The target is an XRE family transcriptional regulator from Bacteroidota. Its binding site combines a helical face, bearing both acidic and basic side chains, with the loops beside it. The binder is a nanobody of 122 residues, and both chains are numbered sequentially, without an antibody numbering scheme. Every structure and binding effect described here is computed, not measured.

Target sequence: MDEIYKTKAIFRIEYELIFNIKGLRGERGWSQEVLSGKMGLAENFVGKCESLDQPEKYNLRHLGILKKVFGLKSLDDFFPNGIPKDEQIVIHYKKYLRKRLTGLIRN

Starting nanobody: QVQLQESGGGLVQAGGSLRLSCAASGTIVSDNDMGWYRQAPGKEREFVATIMGDGRTRYADSVKGRFTISRDNAKNTVYLQMNSLKPEDTAVYYCAVLDLGGGNDPGDRLYWGQGTQVTVSS

Predicted structure:
Amino acid sequence: MDEIYKTKAIFRIEYELIFNIKGLRGERGWSQEVLSGKMGLAENFVGKCESLDQPEKYNLRHLGILKKVFGLKSLDDFFPNGIPKDEQIVIHYKKYLRKRLTGLIRN
Amino acid sequence: QVQLQESGGGLVQAGGSLRLSCAASGTIVSDNDMGWYRQAPGKEREFVATIMGDGRTRYADSVKGRFTISRDNAKNTVYLQMNSLKPEDTAVYYCAVLDLGGGNDPGDRLYWGQGTQVTVSS
């Protein structure tokens, strides 16, 4: 029985970027730690970015690094399906609890 | 813990089709990003296709239009439908889980299955 214990809004473009970068590292067979190292950042950096409930996000400087690391020809390669609509989406985090009730599912 | 078992490989003539299956245990395929990779003798393992937790797919250029990755969440299984096979598709095909890490825990390795041989004769 899953209950929603936390919600977080994220802009669709940030969600798309995270998943497209994950796809790019998957194409190369790279773990989160390997990509973090190739970026010259802390080993858990990519993992934090890919954890949608963590505050870390890719910024413009990171995209410059990633373009070089992935060997991309254009920033458009981060968005193979184009720039998404300017909107927020809501992420619902579920907690599996056997002994206590928390929150009700709202959506 | 996480186990991935590939099946459905075999010998097929060029132009033929095969469907590979990857049965997963110890993880839920719909909660993870899943992938297919292949390795031919004397070559490095290469990307074939991925299906993300949200259902999006990506393909290597060499297989676009010929291969389709899919999943059946009720069976906890990922598939690779391979059509119009060519001799250069000959390889051991591996299923993988792409993101068994996250947050403060650094992702260290992709989890791989044991592989299934695909041989395409001309």

At the outset, binder D33 in CDR1 and D99 in CDR3 form salt bridges with target K22. In CDR2, M52 rests against the same lysine, D54 meets target Y15 and F19, and R56 and R58 pair with target E16 and E27, respectively. Framework Y37 hydrogen bonds to the backbone of target G26, and framework F47 lies against target E27. Each step makes replacements in the template, meaning the best design so far.

Step 1 makes P106E in CDR3, and predicted binding is essentially unchanged. The proline lies against target E43, whereas the glutamate, in a shifted pose, forms a salt bridge with target R98. Binder D31 also pairs with target K94, but binder D108 approaches the like-charged target E33, which may offset the gains. The template stands.

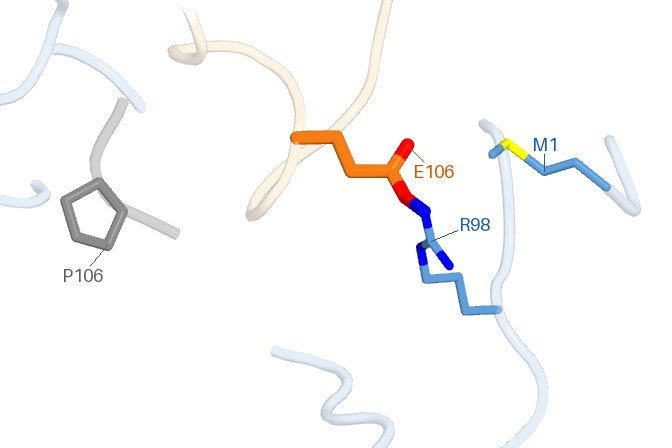
P106E is shown with the old side chain gray, the new one orange, and target M1 and R98 blue. Throughout, dashed lines are the polar contacts of just the one model drawn; the text counts only contacts that most of the models share.

In step 2, the binder carrying G107N in CDR3 is predicted to associate on par with the template. Glycine grazes target S31 and E33; after a shift in pose, asparagine grazes target Q32. The added amide finds no firm partner and is not kept.

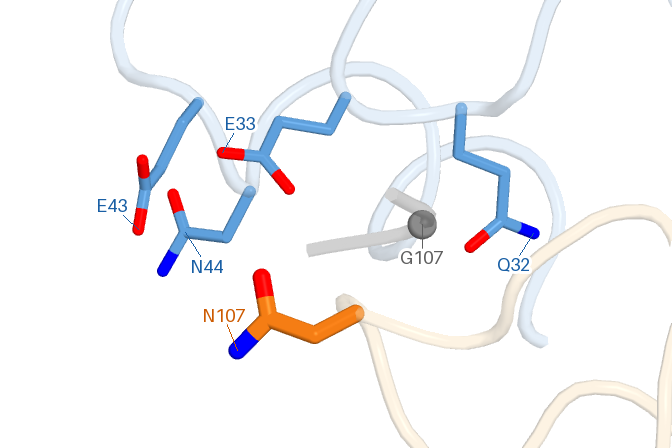
G107N is shown with target Q32, E33, E43 and N44.

Step 3, L98R+G103S+G107A in CDR3, weakens the modelled interaction. In the template, the backbone of L98 hydrogen bonds to target R25, and both glycines touch the target only lightly. The variant cannot be placed reliably. An arginine near target R25 or a stiffer loop could be responsible, but the replacements cannot be separated, and all are dropped.

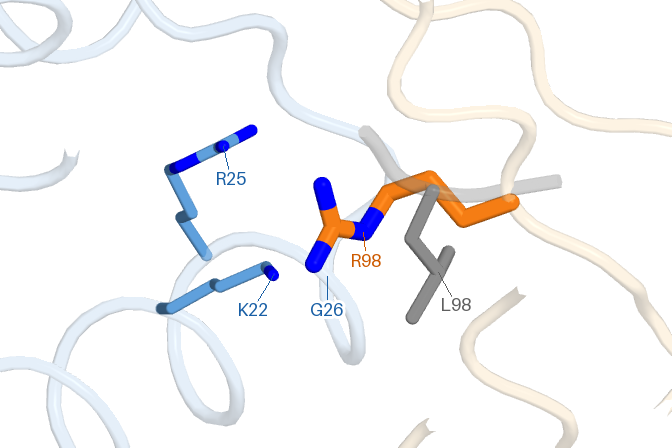
L98R is shown with target K22, R25 and G26.

Following G102N+N104T+R109Y in step 4, the complex shows impaired predicted binding. Of these CDR3 residues, only G102 has a definite contact, a hydrogen bond from its backbone to target Q32. Losing glycine's flexibility might disturb that bond, although there is no dependable pose to confirm it. The template is retained.

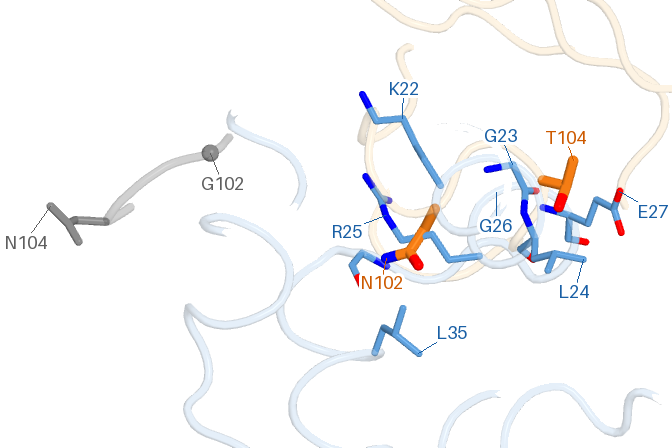
G102N and N104T are overlaid on the template's pose, with target K22 through E27, S31 and L35.

As for G103A+P106E+G107N in step 5, the binder is predicted to bind better, and it becomes the template. The pose shifts, and these CDR3 residues find different neighbors: A103 brushes target Y96, E106 leaves target E43 for L101 and L104, and N107 skims target E33 and E43. Such faint contacts do not explain the gain. Neither P106E nor G107N helps alone, so either G103A or the combination may be responsible.

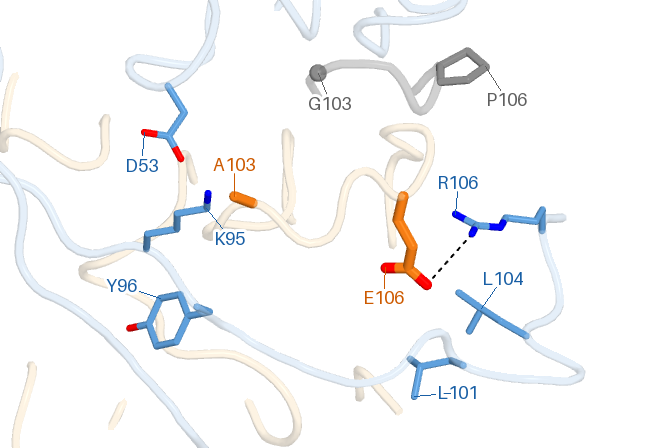
P106E and G103A are shown with target residues including K95, Y96, L101 and L104.

Predicted binding after D54Y, in step 6, is sharply reduced. This CDR2 aspartate sits against target F19 and, in the starting design, hydrogen bonds to target Y15. Tyrosine might seem suited to aromatic neighbors, yet it yields no reliable pose and is discarded. The spot may need a short carboxylate more than another ring.

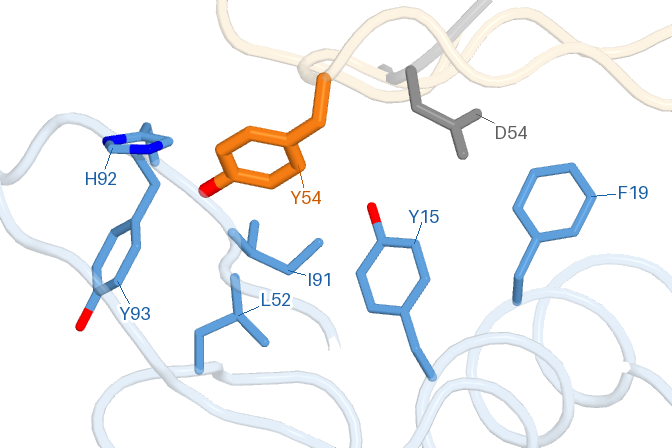
D54Y is shown with target residues including Y15, F19 and Y93.

For the binder carrying T50D in step 7, the computed association is strongly disfavored relative to the template, which stays. T50 in CDR2 has no consistent target contact, and the variant has no trustworthy pose, so contacts offer no explanation. One possibility is that a charge here is costly to shield from water when the proteins meet.

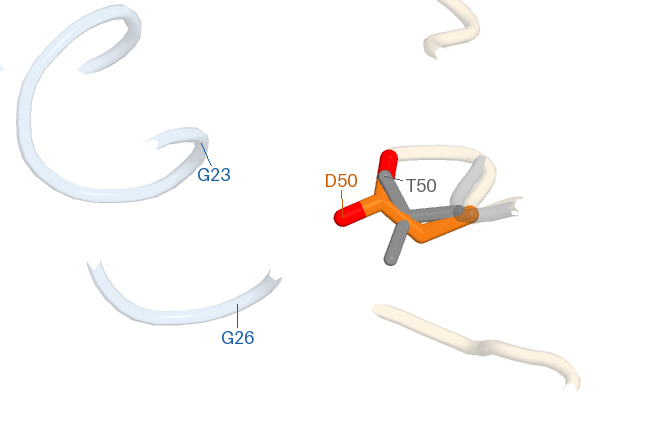
T50D is overlaid on the template's pose beside target G23 and G26.

Step 8, D31I+G102S+N104G, greatly weakens the predicted interaction and is set aside. In the template, D31 of CDR1 forms a salt bridge with target K94 and a hydrogen bond with target Y96, while the two CDR3 residues make no lasting contact. Isoleucine can supply neither polar interaction. That is a plausible cause, but the variant's placement is uncertain and the other replacements may alter the loop's shape.

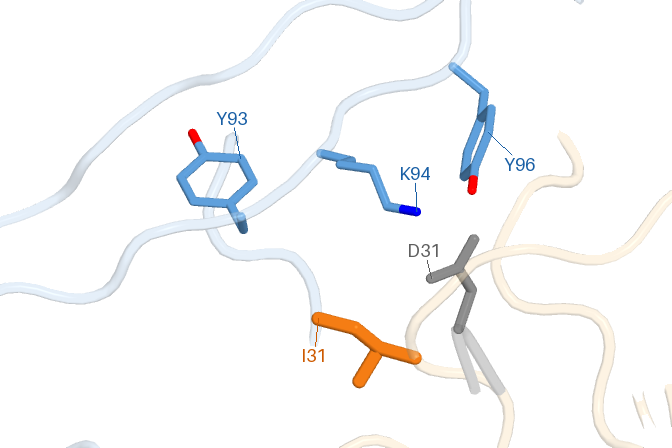
D31I is overlaid on the template's pose beside target Y93, K94 and Y96.

Following R58K in step 9, modelled binding is severely impaired. The CDR2 arginine lies over target G23 and pairs with target E27, whereas lysine gives no well-defined complex. Since both are positive, charge alone appears insufficient. Arginine's flat guanidinium group can cover the surface that a glycine leaves open while donating hydrogen bonds to a carboxylate, and the template keeps it.

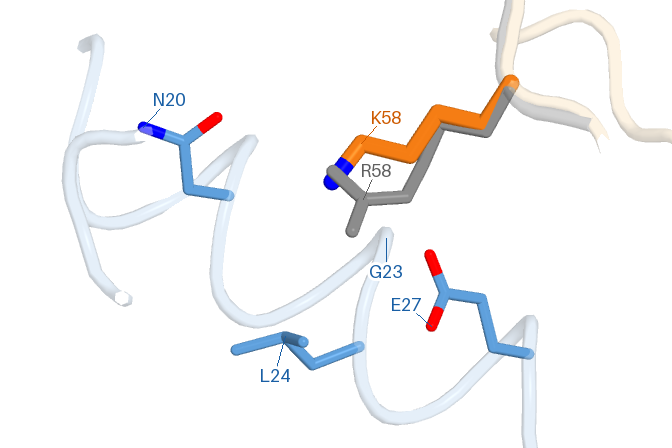
R58K is overlaid on the template's pose beside target N20, G23, L24 and E27.

As for D33F+D54S+N104P in step 10, the binder is expected to bind far worse. The replacements span all three CDRs, removing the charge that pairs with target K22, shortening the side chain against target F19, and constraining the backbone at a position with no regular contact. No credible pose emerges to apportion the loss, and none is kept.

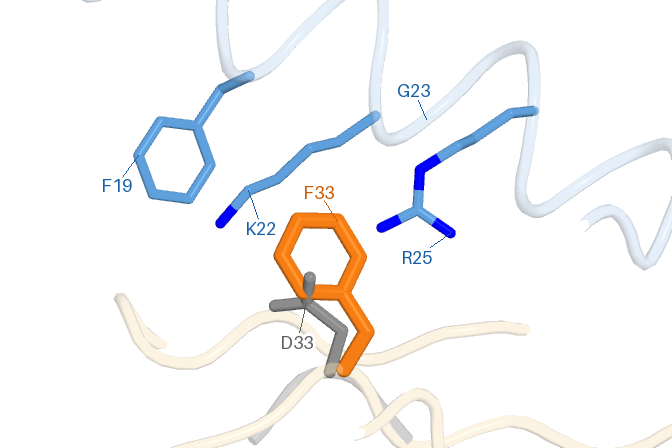
D33F is overlaid on the template's pose beside target F19, K22, G23 and R25.

Computed binding after L110Y, in step 11, is reduced. The CDR3 leucine covers target G29, W30 and S31. In a shifted pose, tyrosine retains only G29, hydrogen bonding to its backbone, and binder D99 gains a hydrogen bond to target Q32. The new polar contacts apparently do not repay the lost packing, and leucine stays.

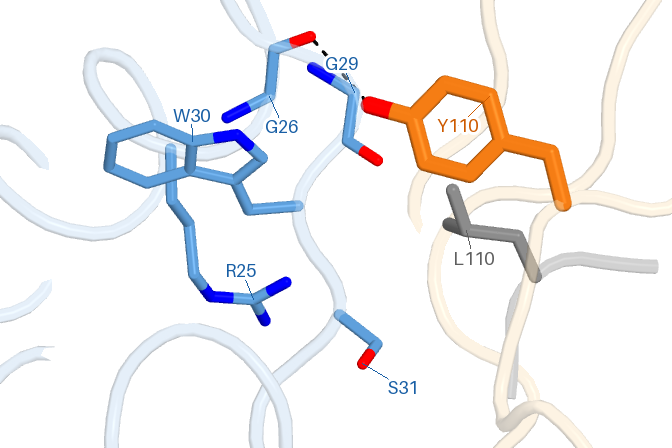
L110Y is shown with target R25, G26, G29, W30 and S31.

For the binder carrying L98Y in step 12, the predicted association is strongly favored, and this design becomes the template. Where leucine contributes a backbone hydrogen bond to target R25, tyrosine lies across target G29, W30 and S31, taking over that surface from binder L110. The pose shifts and more of CDR3 engages: E106 meets and hydrogen bonds to target N44, and the backbone of D108 bonds to target Q32. A broad ring plausibly suits the exposed backbone around a glycine, though the gain may also come from the reseated loop.

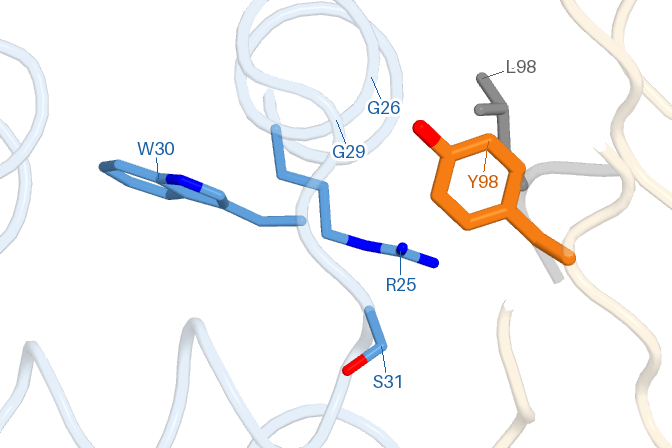
L98Y is shown with target R25, G26, G29, W30 and S31.

Step 13, D33I+R56I+E106S, greatly weakens the computed interaction. The template uses these positions for salt bridges to target K22 and E16 and a hydrogen bond to target N44, respectively. Isoleucines cannot preserve either bridge, and serine may be too short for the bond. The variant has no dependable pose and is rejected, with no single replacement established as the cause.

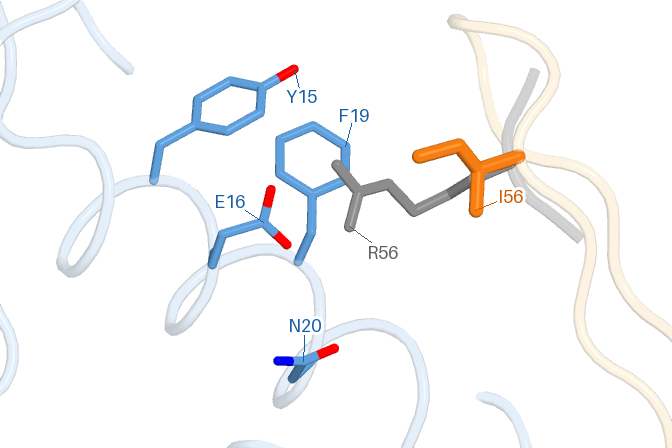
R56I is overlaid on the template's pose beside target Y15, E16, F19 and N20.

Following D108T in step 14, the complex shows much poorer predicted binding. This CDR3 aspartate pairs with target R25, nestles against target S31 and Q32, and hydrogen bonds to the latter. Threonine still bonds to Q32 but cannot form the salt bridge. The pose shifts and binder Y98 leaves its patch, while binder N107 gains a hydrogen bond to target E33 and binder L110 returns to target S31. The aspartate, which is retained, thus appears to hold CDR3 where Y98 can pack.

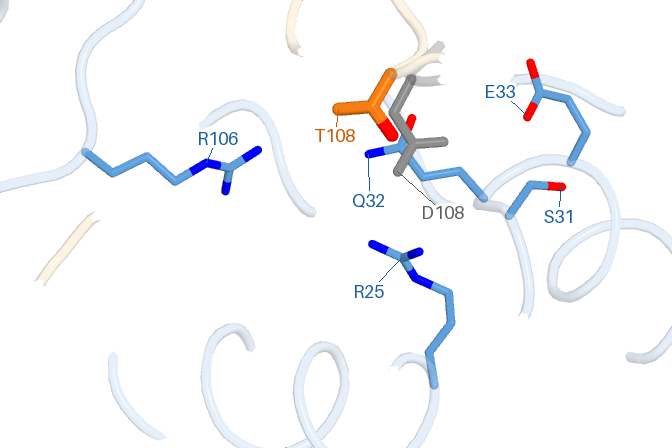
D108T is shown with target R25, S31, Q32, E33 and R106.

As for D54A+R58F+N107A in step 15, the binder ends up with far worse modelled binding. Gone are the side chains that hydrogen bond to target Y15, pair with target E27 and bond to the backbone of target E43, and no reliable pose remains. The earlier single replacements at 54 and 58 make CDR2 a likely source of the loss, without proving it. The template stands.

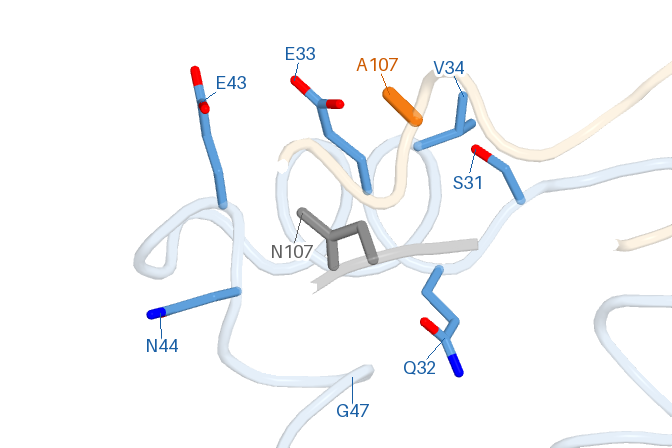
N107A is overlaid on the template's pose beside target residues including Q32, E33, E43 and N44.

Predicted binding after N107F, in step 16, is reduced. The CDR3 asparagine rests on target E33 and hydrogen bonds to the backbone of target E43. Phenylalanine loses that bond while spreading over target Q32, E33, E43 and N44. A nonpolar ring probably compensates poorly for the water it displaces from these polar groups, and it is not adopted.

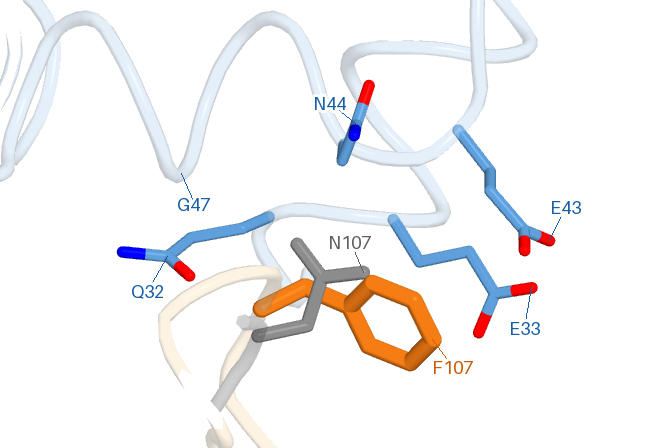
N107F is shown with target Q32, E33, E43, N44 and G47.

For the binder carrying N107H in step 17, the computed association is on par with the template, which keeps its asparagine. Histidine lies against target Q32 and E33 and also lacks the bond to target E43. That bond therefore seems dispensable, and phenylalanine's penalty more likely reflects its bulk or lack of polarity.

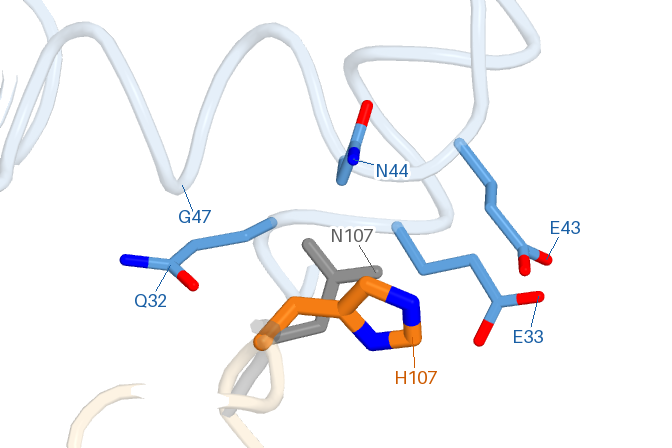
N107H is shown with target Q32, E33, E43, N44 and G47.

The best design overall carries L98Y+G103A+P106E+N107 from the G107N replacement, all acquired in steps 5 and 12. It is predicted to bind far better than the starting nanobody, and its interface is modelled with confidence.

Final nanobody: QVQLQESGGGLVQAGGSLRLSCAASGTIVSDNDMGWYRQAPGKEREFVATIMGDGRTRYADSVKGRFTISRDNAKNTVYLQMNSLKPEDTAVYYCAVYDLGGANDENDRLYWGQGTQVTVSS

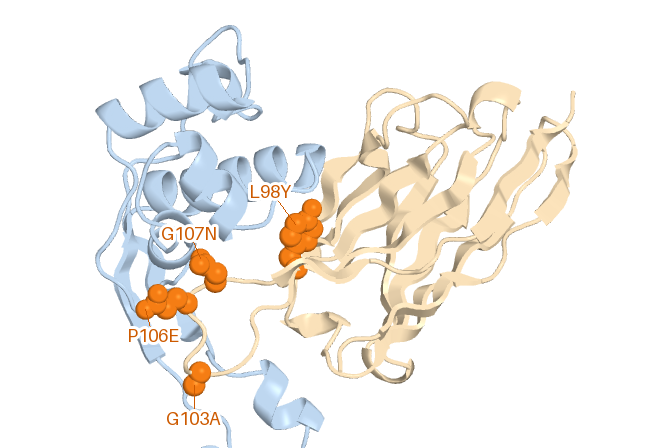
The final complex shows the target in pale blue and the binder in pale orange, with side chains that differ from the start as orange spheres.

The predictions favor a binder that answers the charges of the target helix: aspartates at 33 and 108 for target K22 and R25, and arginines at 56 and 58 for target E16 and E27. Binder D54 serves target Y15 and F19, binder D31 reaches target K94, and binder Y37, F47 and M52 supply packing that no step tests. Single replacements support D54, R58 and D108 directly, whereas the evidence for D31, D33 and R56 comes from combinations.

In CDR3, the predictions favor tyrosine at 98 over target G29, W30 and S31, with A103 and E106 accompanying a polar residue, asparagine or histidine, at 107. They disfavor aspartate at 50, lysine at 58, threonine at 108, tyrosine at 54 or 110, and phenylalanine at 107. An added ring improves predicted binding only where it gains packing while the surrounding salt bridges and polar contacts remain in place.